# Side-chain replacements in a minibinder against a PilZ domain-containing protein

The target was a PilZ domain-containing protein, modelled with this sequence: MFTECEKASVFSLTGVFIAEVRVVDSHMDSMGLIFNEEDMDKVNTESVIVFHDGVQGLVTCKCRLSGRVKISGEEIGEIGNAIYKVPCVIDELIGTEQRRRDLKVRVSLPVILETADSDGKVTHIAAKIKDLSAGGVGLETAVELSVGQIFSFLFETDNDCTRLKGCILWIKKLSGENEPPRYRYGSRFFDMTSYQESMVRKFAFLEQLKKRKTQ

The starting minibinder was: MNDIARVVLRQVPQVIRLKRKHDAGRFDPDDAEDIKRLIENGRALLPAGETRVFEIADQMIALVQELIDQ

Folding the sequences together gives this model.
């Protein structure tokens, strides 16, 4: 079972790369794979597939691919050439490899979030980062946000800055009935470059070292 | 110190870096606009009693705008 798997790399049984695909409709040991039309001639009934799972890392499986459903990009919000949804069943888990370890550090870092409402109006929200990893941030605000809400902020280090983009995954109200409103969030980053991931990982590592020195 | 004041004052070294890059011919106007926008947004959220931080924000905004205009 994959927790956060949206893409995979498909190989032949002999290790020849076939395609990068999207993973849809994931269940216990089955899912759909989205192939471009140009790749369909390369698809075999038996394949080795490396699933990119956000929790487990790289998960290599021996899989069976059977059938194909031609769909238009319009059915999945894309315009262009025809794509195919190929049913996939996992036959055997070959192994897993943690792609990278996401160090998570507790912090108390004030930031200003930028977000847009449904009308496209940009708003700015005072927030505090409570924890940080290359995968996302824990946030606290006095203004209630929504699950799925997209935000960005300028992430600064001693030597550089970059704009990170995130999505709210869950919300927990911390304040009581007669208290000023306070909310905690979990979020994930998206569209991260390797450089941005390295910046966050370096920051988290250095922050962890600072905490050890003050103990 | 107020959290927004911390965000605004944290931009001082960033503005200094923008000036250094500009003088070295490596100025990126998109980065400068991002930093100016952050300072402007922080300024708008400052409590009224942060008079010194308002002054610093205004100086930074003016300097960054001057760099952009060159």
């Amino acid at each position: 079972m994959f927790t956060e798997c949206e893409k995979a790399s498909v190989f032949s049984l002999t290790g020849v790369f076939i395609a990068e695909v999207r993973v849809v409709d994931s269940h216990m040991d089955s899912m759909g794979l989205i192939f471009n039309e140009e790749d369909m001639d390369k698809v075999n009934t038996e394949s080795v597939i490396v699933f990119h799972d956000g929790v487990q890392g790289l998960v290599t499986c021996k899989c069976r691919l059977s059938g194909r459903v031609k769909i238009s990009g319009e059915e999945i919000g894309e315009i262009g050439n025809a794509i195919y949804k190929v049913p996939c069943v996992i036959d055997e888990l070959i192994g897993t490899e943690q792609r990278r370890r996401d160090l998570k550090v507790r912090v108390s870092l004030p930031v200003i979030l930028e977000t847009a409402d449904s009308d496209g109006k940009v708003t700015h929200i005072a927030a505090k980062i409570k924890d940080l990893s290359a995968g996302g941030v824990g946030l606290e605000t006095a203004v209630e946000l929504s699950v799925g809400q997209i935000f960005s902020f300028l992430f600064e280090t001693d030597n550089d800055c970059t704009r990170l983009k995130g999505c709210i995954l869950w919300i927990k109200k911390l304040s009581g009935e007669n208290e000023p409103p306070r909310y905690r969030y979990g979020s994930r980053f998206f569209d991260m470059t390797s450089y941005q991931e390295s910046m966050v990982r370096k920051f988290a590592f250095l922050e962890q070292l600072k905490k050890r020195k003050t103990q | 110190m107020n959290d927004i004041a911390r965000v605004v004052l944290r931009q001082v070294p960033q503005v200094i870096r923008l000036k250094r890059k500009h003088d070295a011919g490596r100025f990126d106007p998109d980065d400068a606009e991002d930093i100016k926008r952050l300072i402007e947004n922080g300024r708008a959220l400052l409590p009224a009693g942060e008079t010194r931080v308002f002054e610093i924000a205004d100086q930074m905004i003016a300097l960054v705008q001057e760099l952009i205009d060159q």

None of these binders was made or tested, and all structures and effects on binding are computed predictions.

## Trial 1: D3S

Replacing D3 with serine in the binder's first helix reduced predicted binding, so the starting design remained the parent sequence, the one to beat. The change removed a negative charge, but neither version could be placed reliably on the target, leaving no contacts to explain the loss.

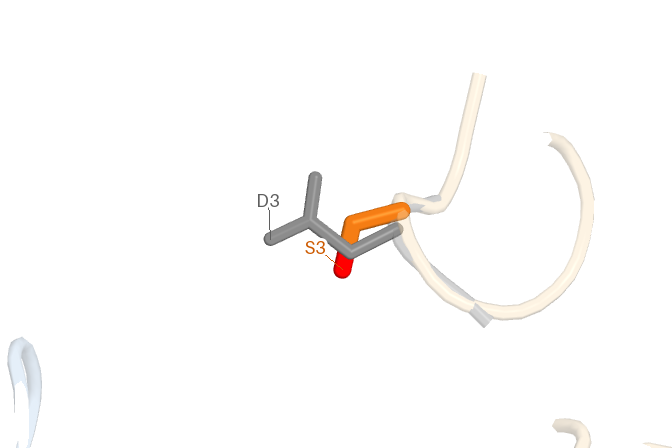
D3S with the old binder overlaid on the new pose, the old side chain gray and the new one orange; target residues, blue in close-ups, are too distant to appear here. Dashes in these pictures mark polar contacts in a single prediction; the description keeps to bonds found in a majority of the models.

## Trial 2: Q14I

Q14I, further along helix 1, reduced predicted binding and was dropped. A polar amide gave way to a branched hydrocarbon, but with the binder's position uncertain before and after, no particular interaction could be blamed.

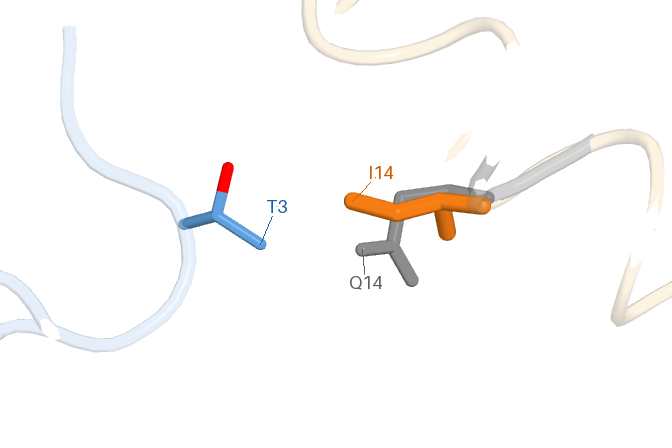
Q14I with target T3, the old binder overlaid on the new pose.

## Trial 3: Q11I

Predicted binding was reduced by Q11I, one helical turn earlier, and the parent sequence stood. Isoleucine lacks glutamine's hydrogen-bonding group, though whether that mattered was unclear, since neither design docked convincingly.

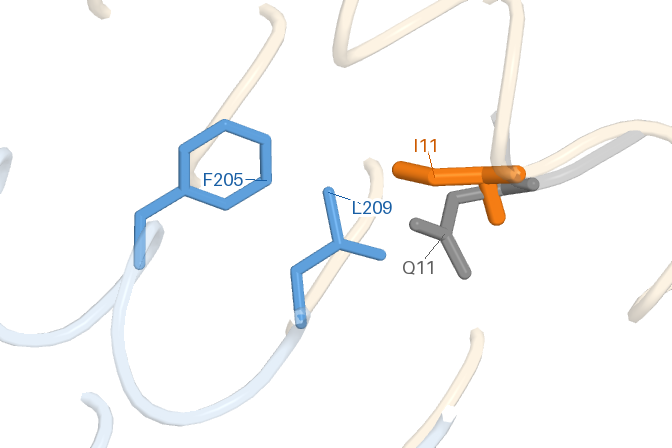
Q11I with target F205 and L209, the old binder superimposed on the new pose.

## Trial 4: R17M

With R17M in helix 1, predicted binding was reduced, and arginine stayed. Methionine kept a long, flexible side chain without the positive charge. Once more, both placements were too doubtful to support a structural explanation.

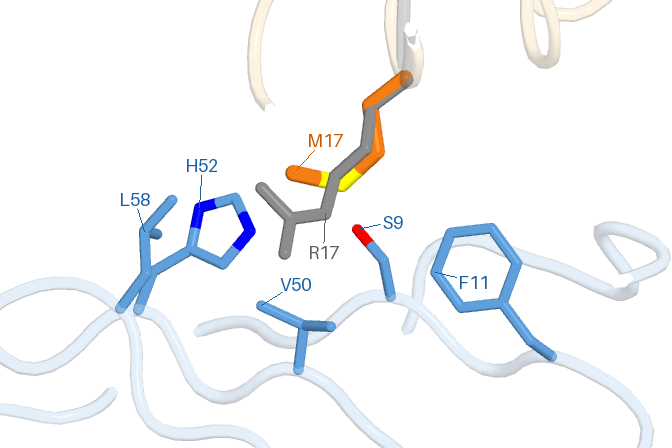
R17M with target S9, F11, V50, H52 and L58, the old binder overlaid on the new pose.

## Trial 5: L38V

L38V, in the binder's second helix, greatly improved predicted binding, and this variant became the parent sequence. The binder now took up a well-defined position, with V38 resting against L154 on a target strand. Valine is a carbon smaller than leucine and a natural partner for such a nonpolar surface. Without a trustworthy structure of the starting complex, however, the contacts could not show why so modest a change had so large an effect.

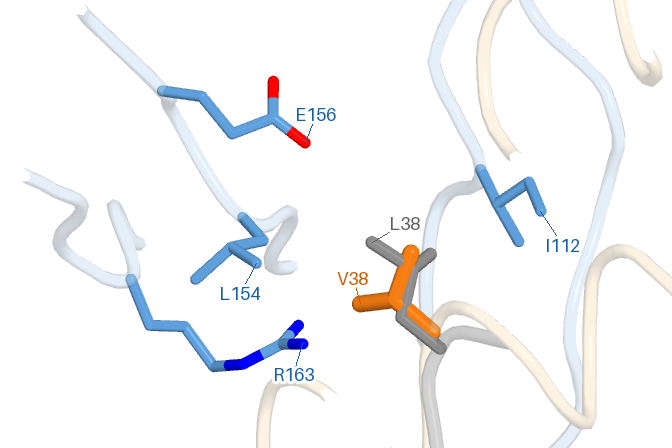
L38V with target I112, L154, E156 and R163.

## Trial 6: N41A

The helix 2 replacement N41A improved predicted binding and was carried forward alongside V38. Alanine lay against target I112 and H124, just as asparagine had. Nearby, binder D34 lost its close approach to the similarly negative target E114, while binder R37 stopped packing against that glutamate. Relief of charge repulsion may have helped, as may alanine's stronger preference for a helix.

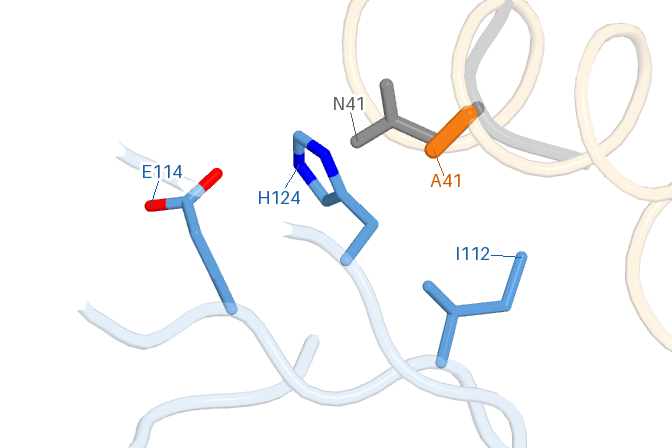
N41A beside target I112, E114 and H124.

## Trial 7: R10M

Methionine in place of R10, in helix 1, sharply reduced predicted binding and was not kept. The arginine had hydrogen-bonded to the backbone of target P110 and lain along target E156, forming a salt bridge with it. Methionine only grazed E156. The site therefore appeared to depend on arginine's charged, hydrogen-donating tip, for which a long nonpolar chain was no substitute.

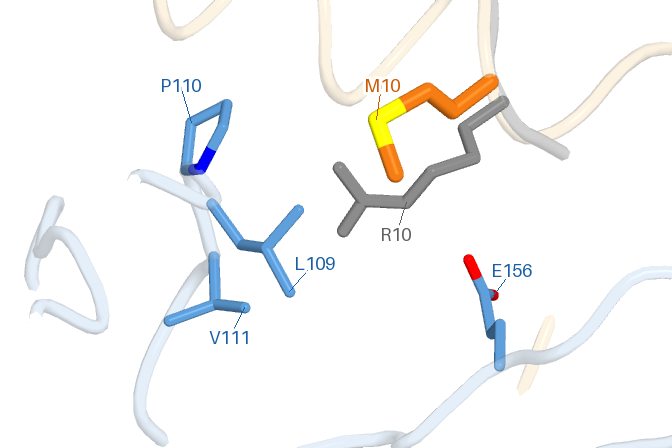
R10M with target L109, P110, V111 and E156.

## Trial 8: R10E

Reversing the same charge with R10E greatly reduced predicted binding, so R10 remained. The binder no longer had a dependable placement at all. Glutamate cannot donate arginine's hydrogen bond to the target P110 backbone, and in the old arrangement it would have faced target E156, probably turning attraction into repulsion.

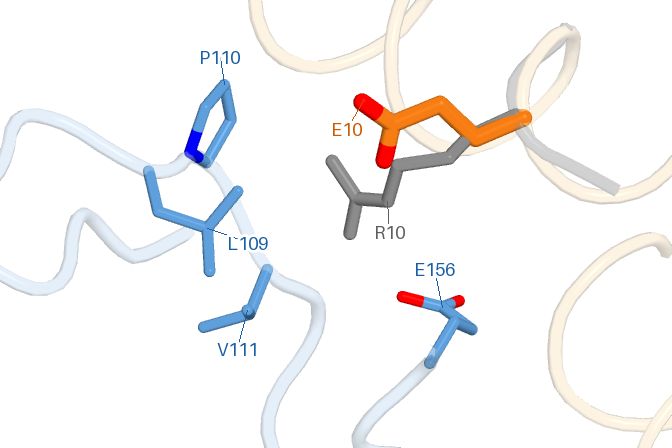
R10E overlaid on the earlier design's pose, with target L109, P110, V111 and E156.

## Trial 9: R17E

Predicted binding was much reduced by R17E in helix 1, and the replacement was discarded. In the parent sequence, R17 leaned against D160 in a target loop, whereas the variant could not be positioned with confidence. That loop also carries D158, so an added carboxylate would plausibly have been repelled.

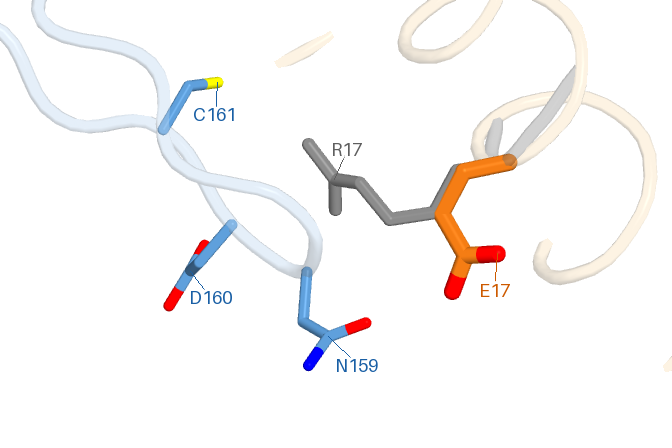
R17E superimposed on the earlier design's pose, with target N159, D160 and C161.

## Trial 10: V7Y

V7Y, in helix 1, strongly reduced predicted binding, and valine was retained. Both side chains touched target P110, V111 and I112, but the surrounding interface shifted. Binder I4 lost its packing against target I112, binder D34 lost its packing against target R163, and binder R6 came near the similarly positive target K128. New hydrogen bonds from binder R17 to the backbone of target D158 and N159 evidently did not compensate. The ring was probably too bulky to let the helices sit as before.

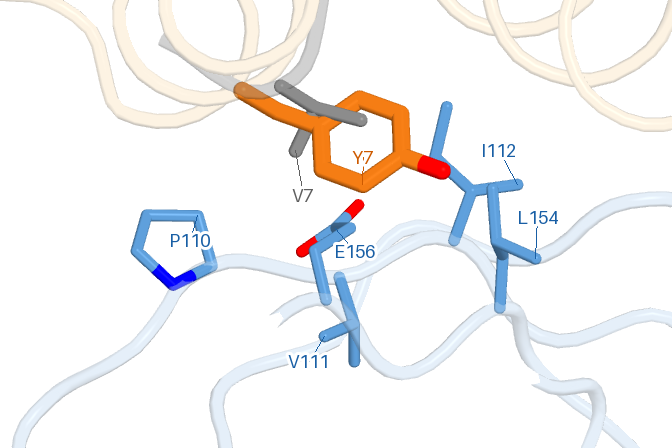
V7Y with target P110, V111, I112, L154 and E156.

## Trial 11: D31Q

Exchanging D31 for glutamine in helix 2 improved predicted binding, and Q31 joined V38 and A41 in the parent sequence. The aspartate had made no consistent contact with the target. Glutamine hydrogen-bonded to target D160 and to the backbone of C161, and also packed against C161. Binder R17 meanwhile settled against target N159 and gained hydrogen bonds to the backbone of D158 and N159. A longer, neutral side chain able to donate hydrogen bonds likely suited this acidic loop better than another carboxylate.

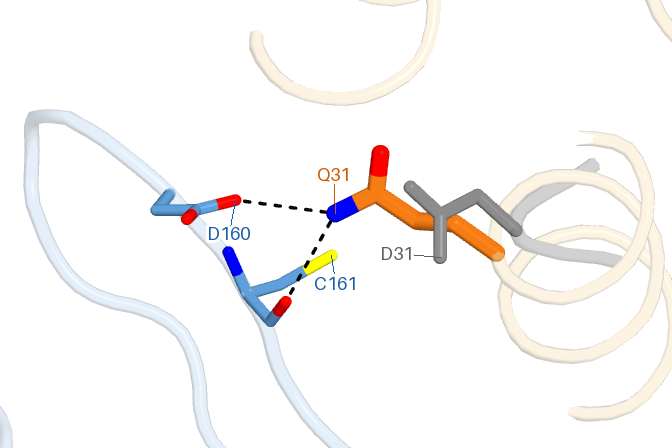
D31Q beside target D160 and C161.

## Trial 12: R6M

R6M left predicted binding essentially unchanged, and the parent sequence kept its arginine. Either residue at this helix 1 position rested on target P110. The useful part of R6 thus seemed to be its hydrocarbon stem, which methionine could imitate against the proline ring. The same replacement had been costly at R10, where the charged tip had partners.

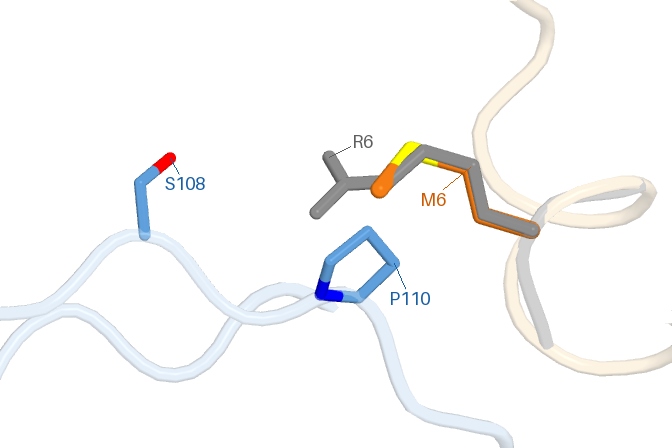
R6M with target S108 and P110.

## Trial 13: D34E

Lengthening D34 to glutamate in helix 2 made no appreciable difference to predicted binding and was not adopted. Both acids packed against target R163 and formed a salt bridge with it, suggesting that charge mattered more than reach. Binder Q14 lost contact with target C161, and binder R17 lost its hydrogen bond to the target D158 backbone, without an evident net cost.

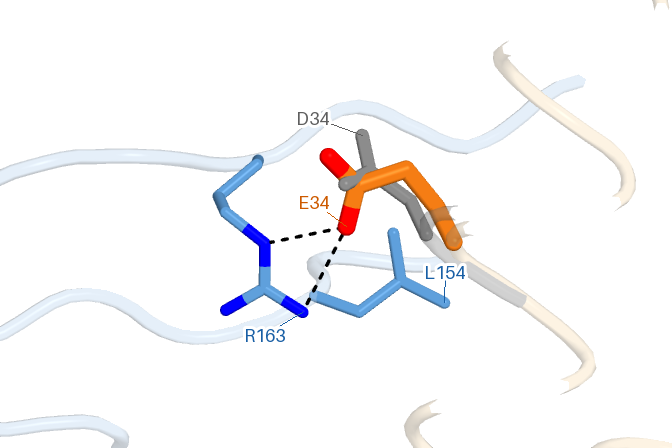
D34E with target L154 and R163.

## Trial 14: V38L

When V38L restored the original leucine in helix 2, predicted binding was about the same, and V38 stayed. Leucine kept the contact with target L154 and also reached I112, while binder R37 regained its packing against target E114. Leucine was therefore not simply too large for this site. Valine's earlier advantage apparently depended on the rest of the binder, which had since acquired A41 and Q31, although no variant separated their roles in this tolerance.

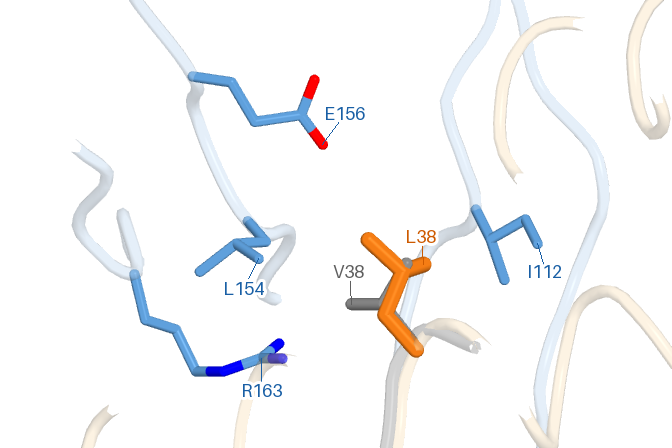
V38L with target I112, L154, E156 and R163.

## Trial 15: V7S

Serine at V7 reduced predicted binding and was rejected. Valine had covered target P110, V111 and I112; serine hydrogen-bonded to the P110 backbone but packed only against I112. Binder I4, A41 and L45 also lost their contacts with I112. The new hydrogen bond apparently could not repay the lost nonpolar packing. Together with V7Y, this pointed to a helix 1 site best filled by a compact hydrophobic residue.

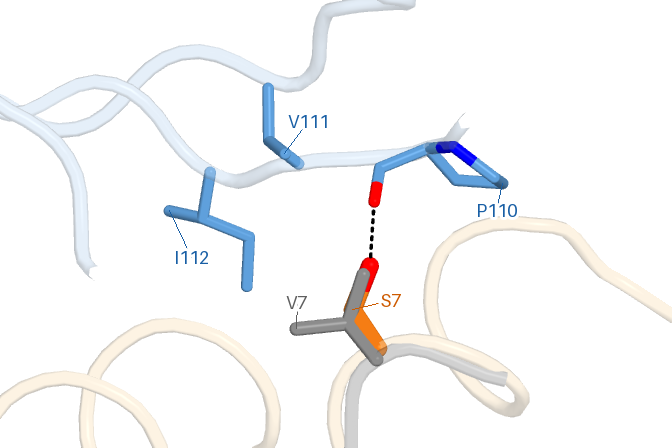
V7S beside target P110, V111 and I112.

## Trial 16: D3Y

D3Y, near the start of helix 1, reduced predicted binding and left the parent sequence as it was. Aspartate had touched target P110 and formed a salt bridge with target K128. Tyrosine packed against both but offered the lysine no opposite charge, which was probably the more valuable interaction.

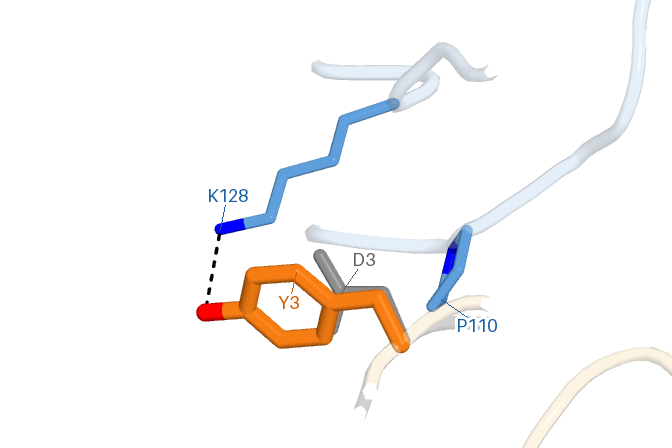
D3Y with target P110 and K128.

## Trial 17: D3F

With phenylalanine in place of D3, predicted binding was reduced, so aspartate stayed. The ring kept the contact with target P110 and reached target A126, but the salt bridge to K128 was gone. Both aromatic variants thus suggested that extra packing was a poor trade for the charge. D3S had also removed that charge, though in a binder whose placement was uncertain.

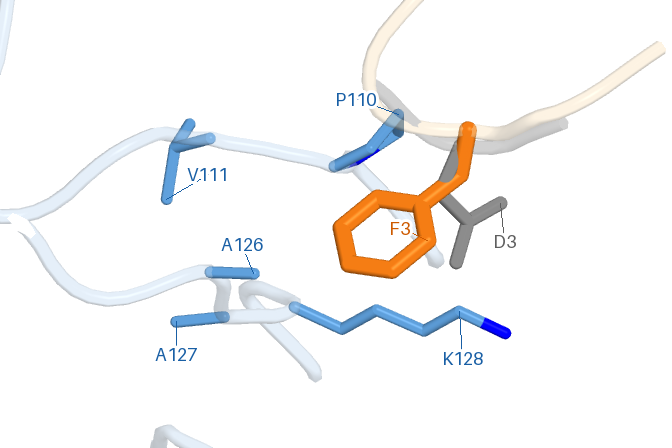
D3F with target P110, V111, A126, A127 and K128.

## Trial 18: A41K

Predicted binding was effectively unchanged by A41K in helix 2, and alanine was retained. Lysine kept the contact with target H124 but lost the one with I112, as did binder I4. Binder R6 gained a hydrogen bond to the target S108 backbone, and binder R37 packed against target E114, while binder D34 again approached the like charge of E114. These gains and losses may have cancelled out. A small side chain was evidently not required here, and since lysine and alanine both favor helices more than asparagine does, helix stability remained a plausible reason for the effect of N41A.

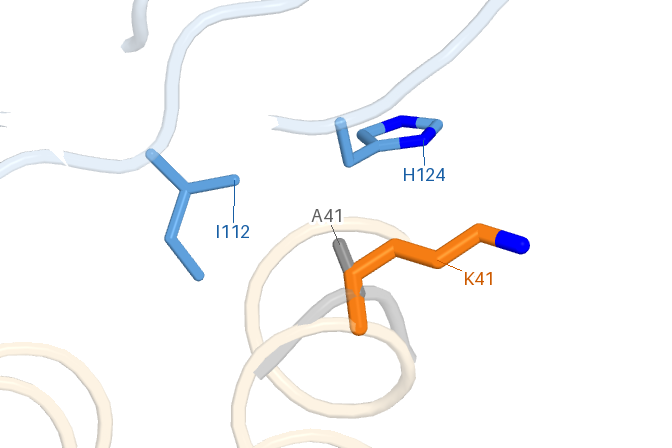
A41K beside target I112 and H124.

## The design carrying D31Q, V38 and A41

The best design of the series combined L38V, N41A and D31Q. It had a confidently modelled interface, and its predicted binding was greatly improved over the start.

Its sequence was: MNDIARVVLRQVPQVIRLKRKHDAGRFDPDQAEDIKRVIEAGRALLPAGETRVFEIADQMIALVQELIDQ

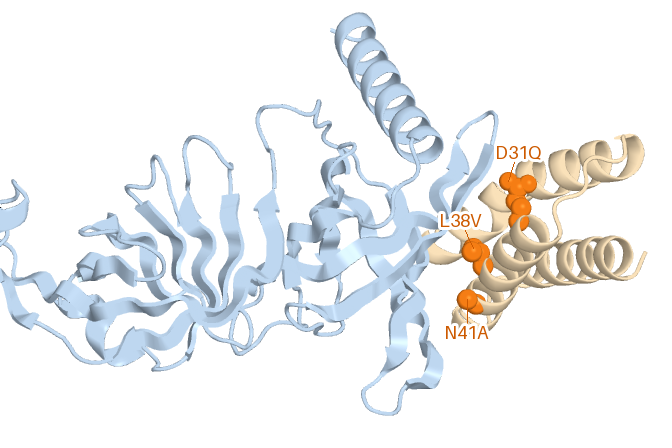
The whole final complex, with the target pale blue, the binder pale orange and the side chains introduced by D31Q, L38V and N41A as orange spheres.

## What the predictions favor against this target

The predictions favored nonpolar packing on the target's strands, surrounded by matched polar contacts. Binder V7 covered target P110, V111 and I112, with binder I4, A41 and L45 also gathered on I112 and binder V38 on target L154. Position 7 did best with a compact hydrophobic side chain. Position 38 accepted valine or leucine once Q31 and A41 were present, position 41 took alanine or lysine, and position 6 took arginine or methionine.

Among the polar positions, the models favored arginine at 10 for target E156 and the P110 backbone, aspartate at 3 for target K128, and either acid at 34 for target R163. The target's acidic loop, D158 to D160, was best met by hydrogen-bond donors and positive charges, supplied by binder Q31, R17 and K21, the last of which was never varied. Binder Q11 and Q14 hydrogen-bonded to target E156 and the T157 backbone, respectively, though they were varied only before the binder had a reliable placement.

On these predictions, the things to avoid are acids facing target E156 or the acidic loop, nonpolar replacements for the salt-bridging residues at binder positions 3 and 10, and either a bulky ring or a small polar side chain at position 7.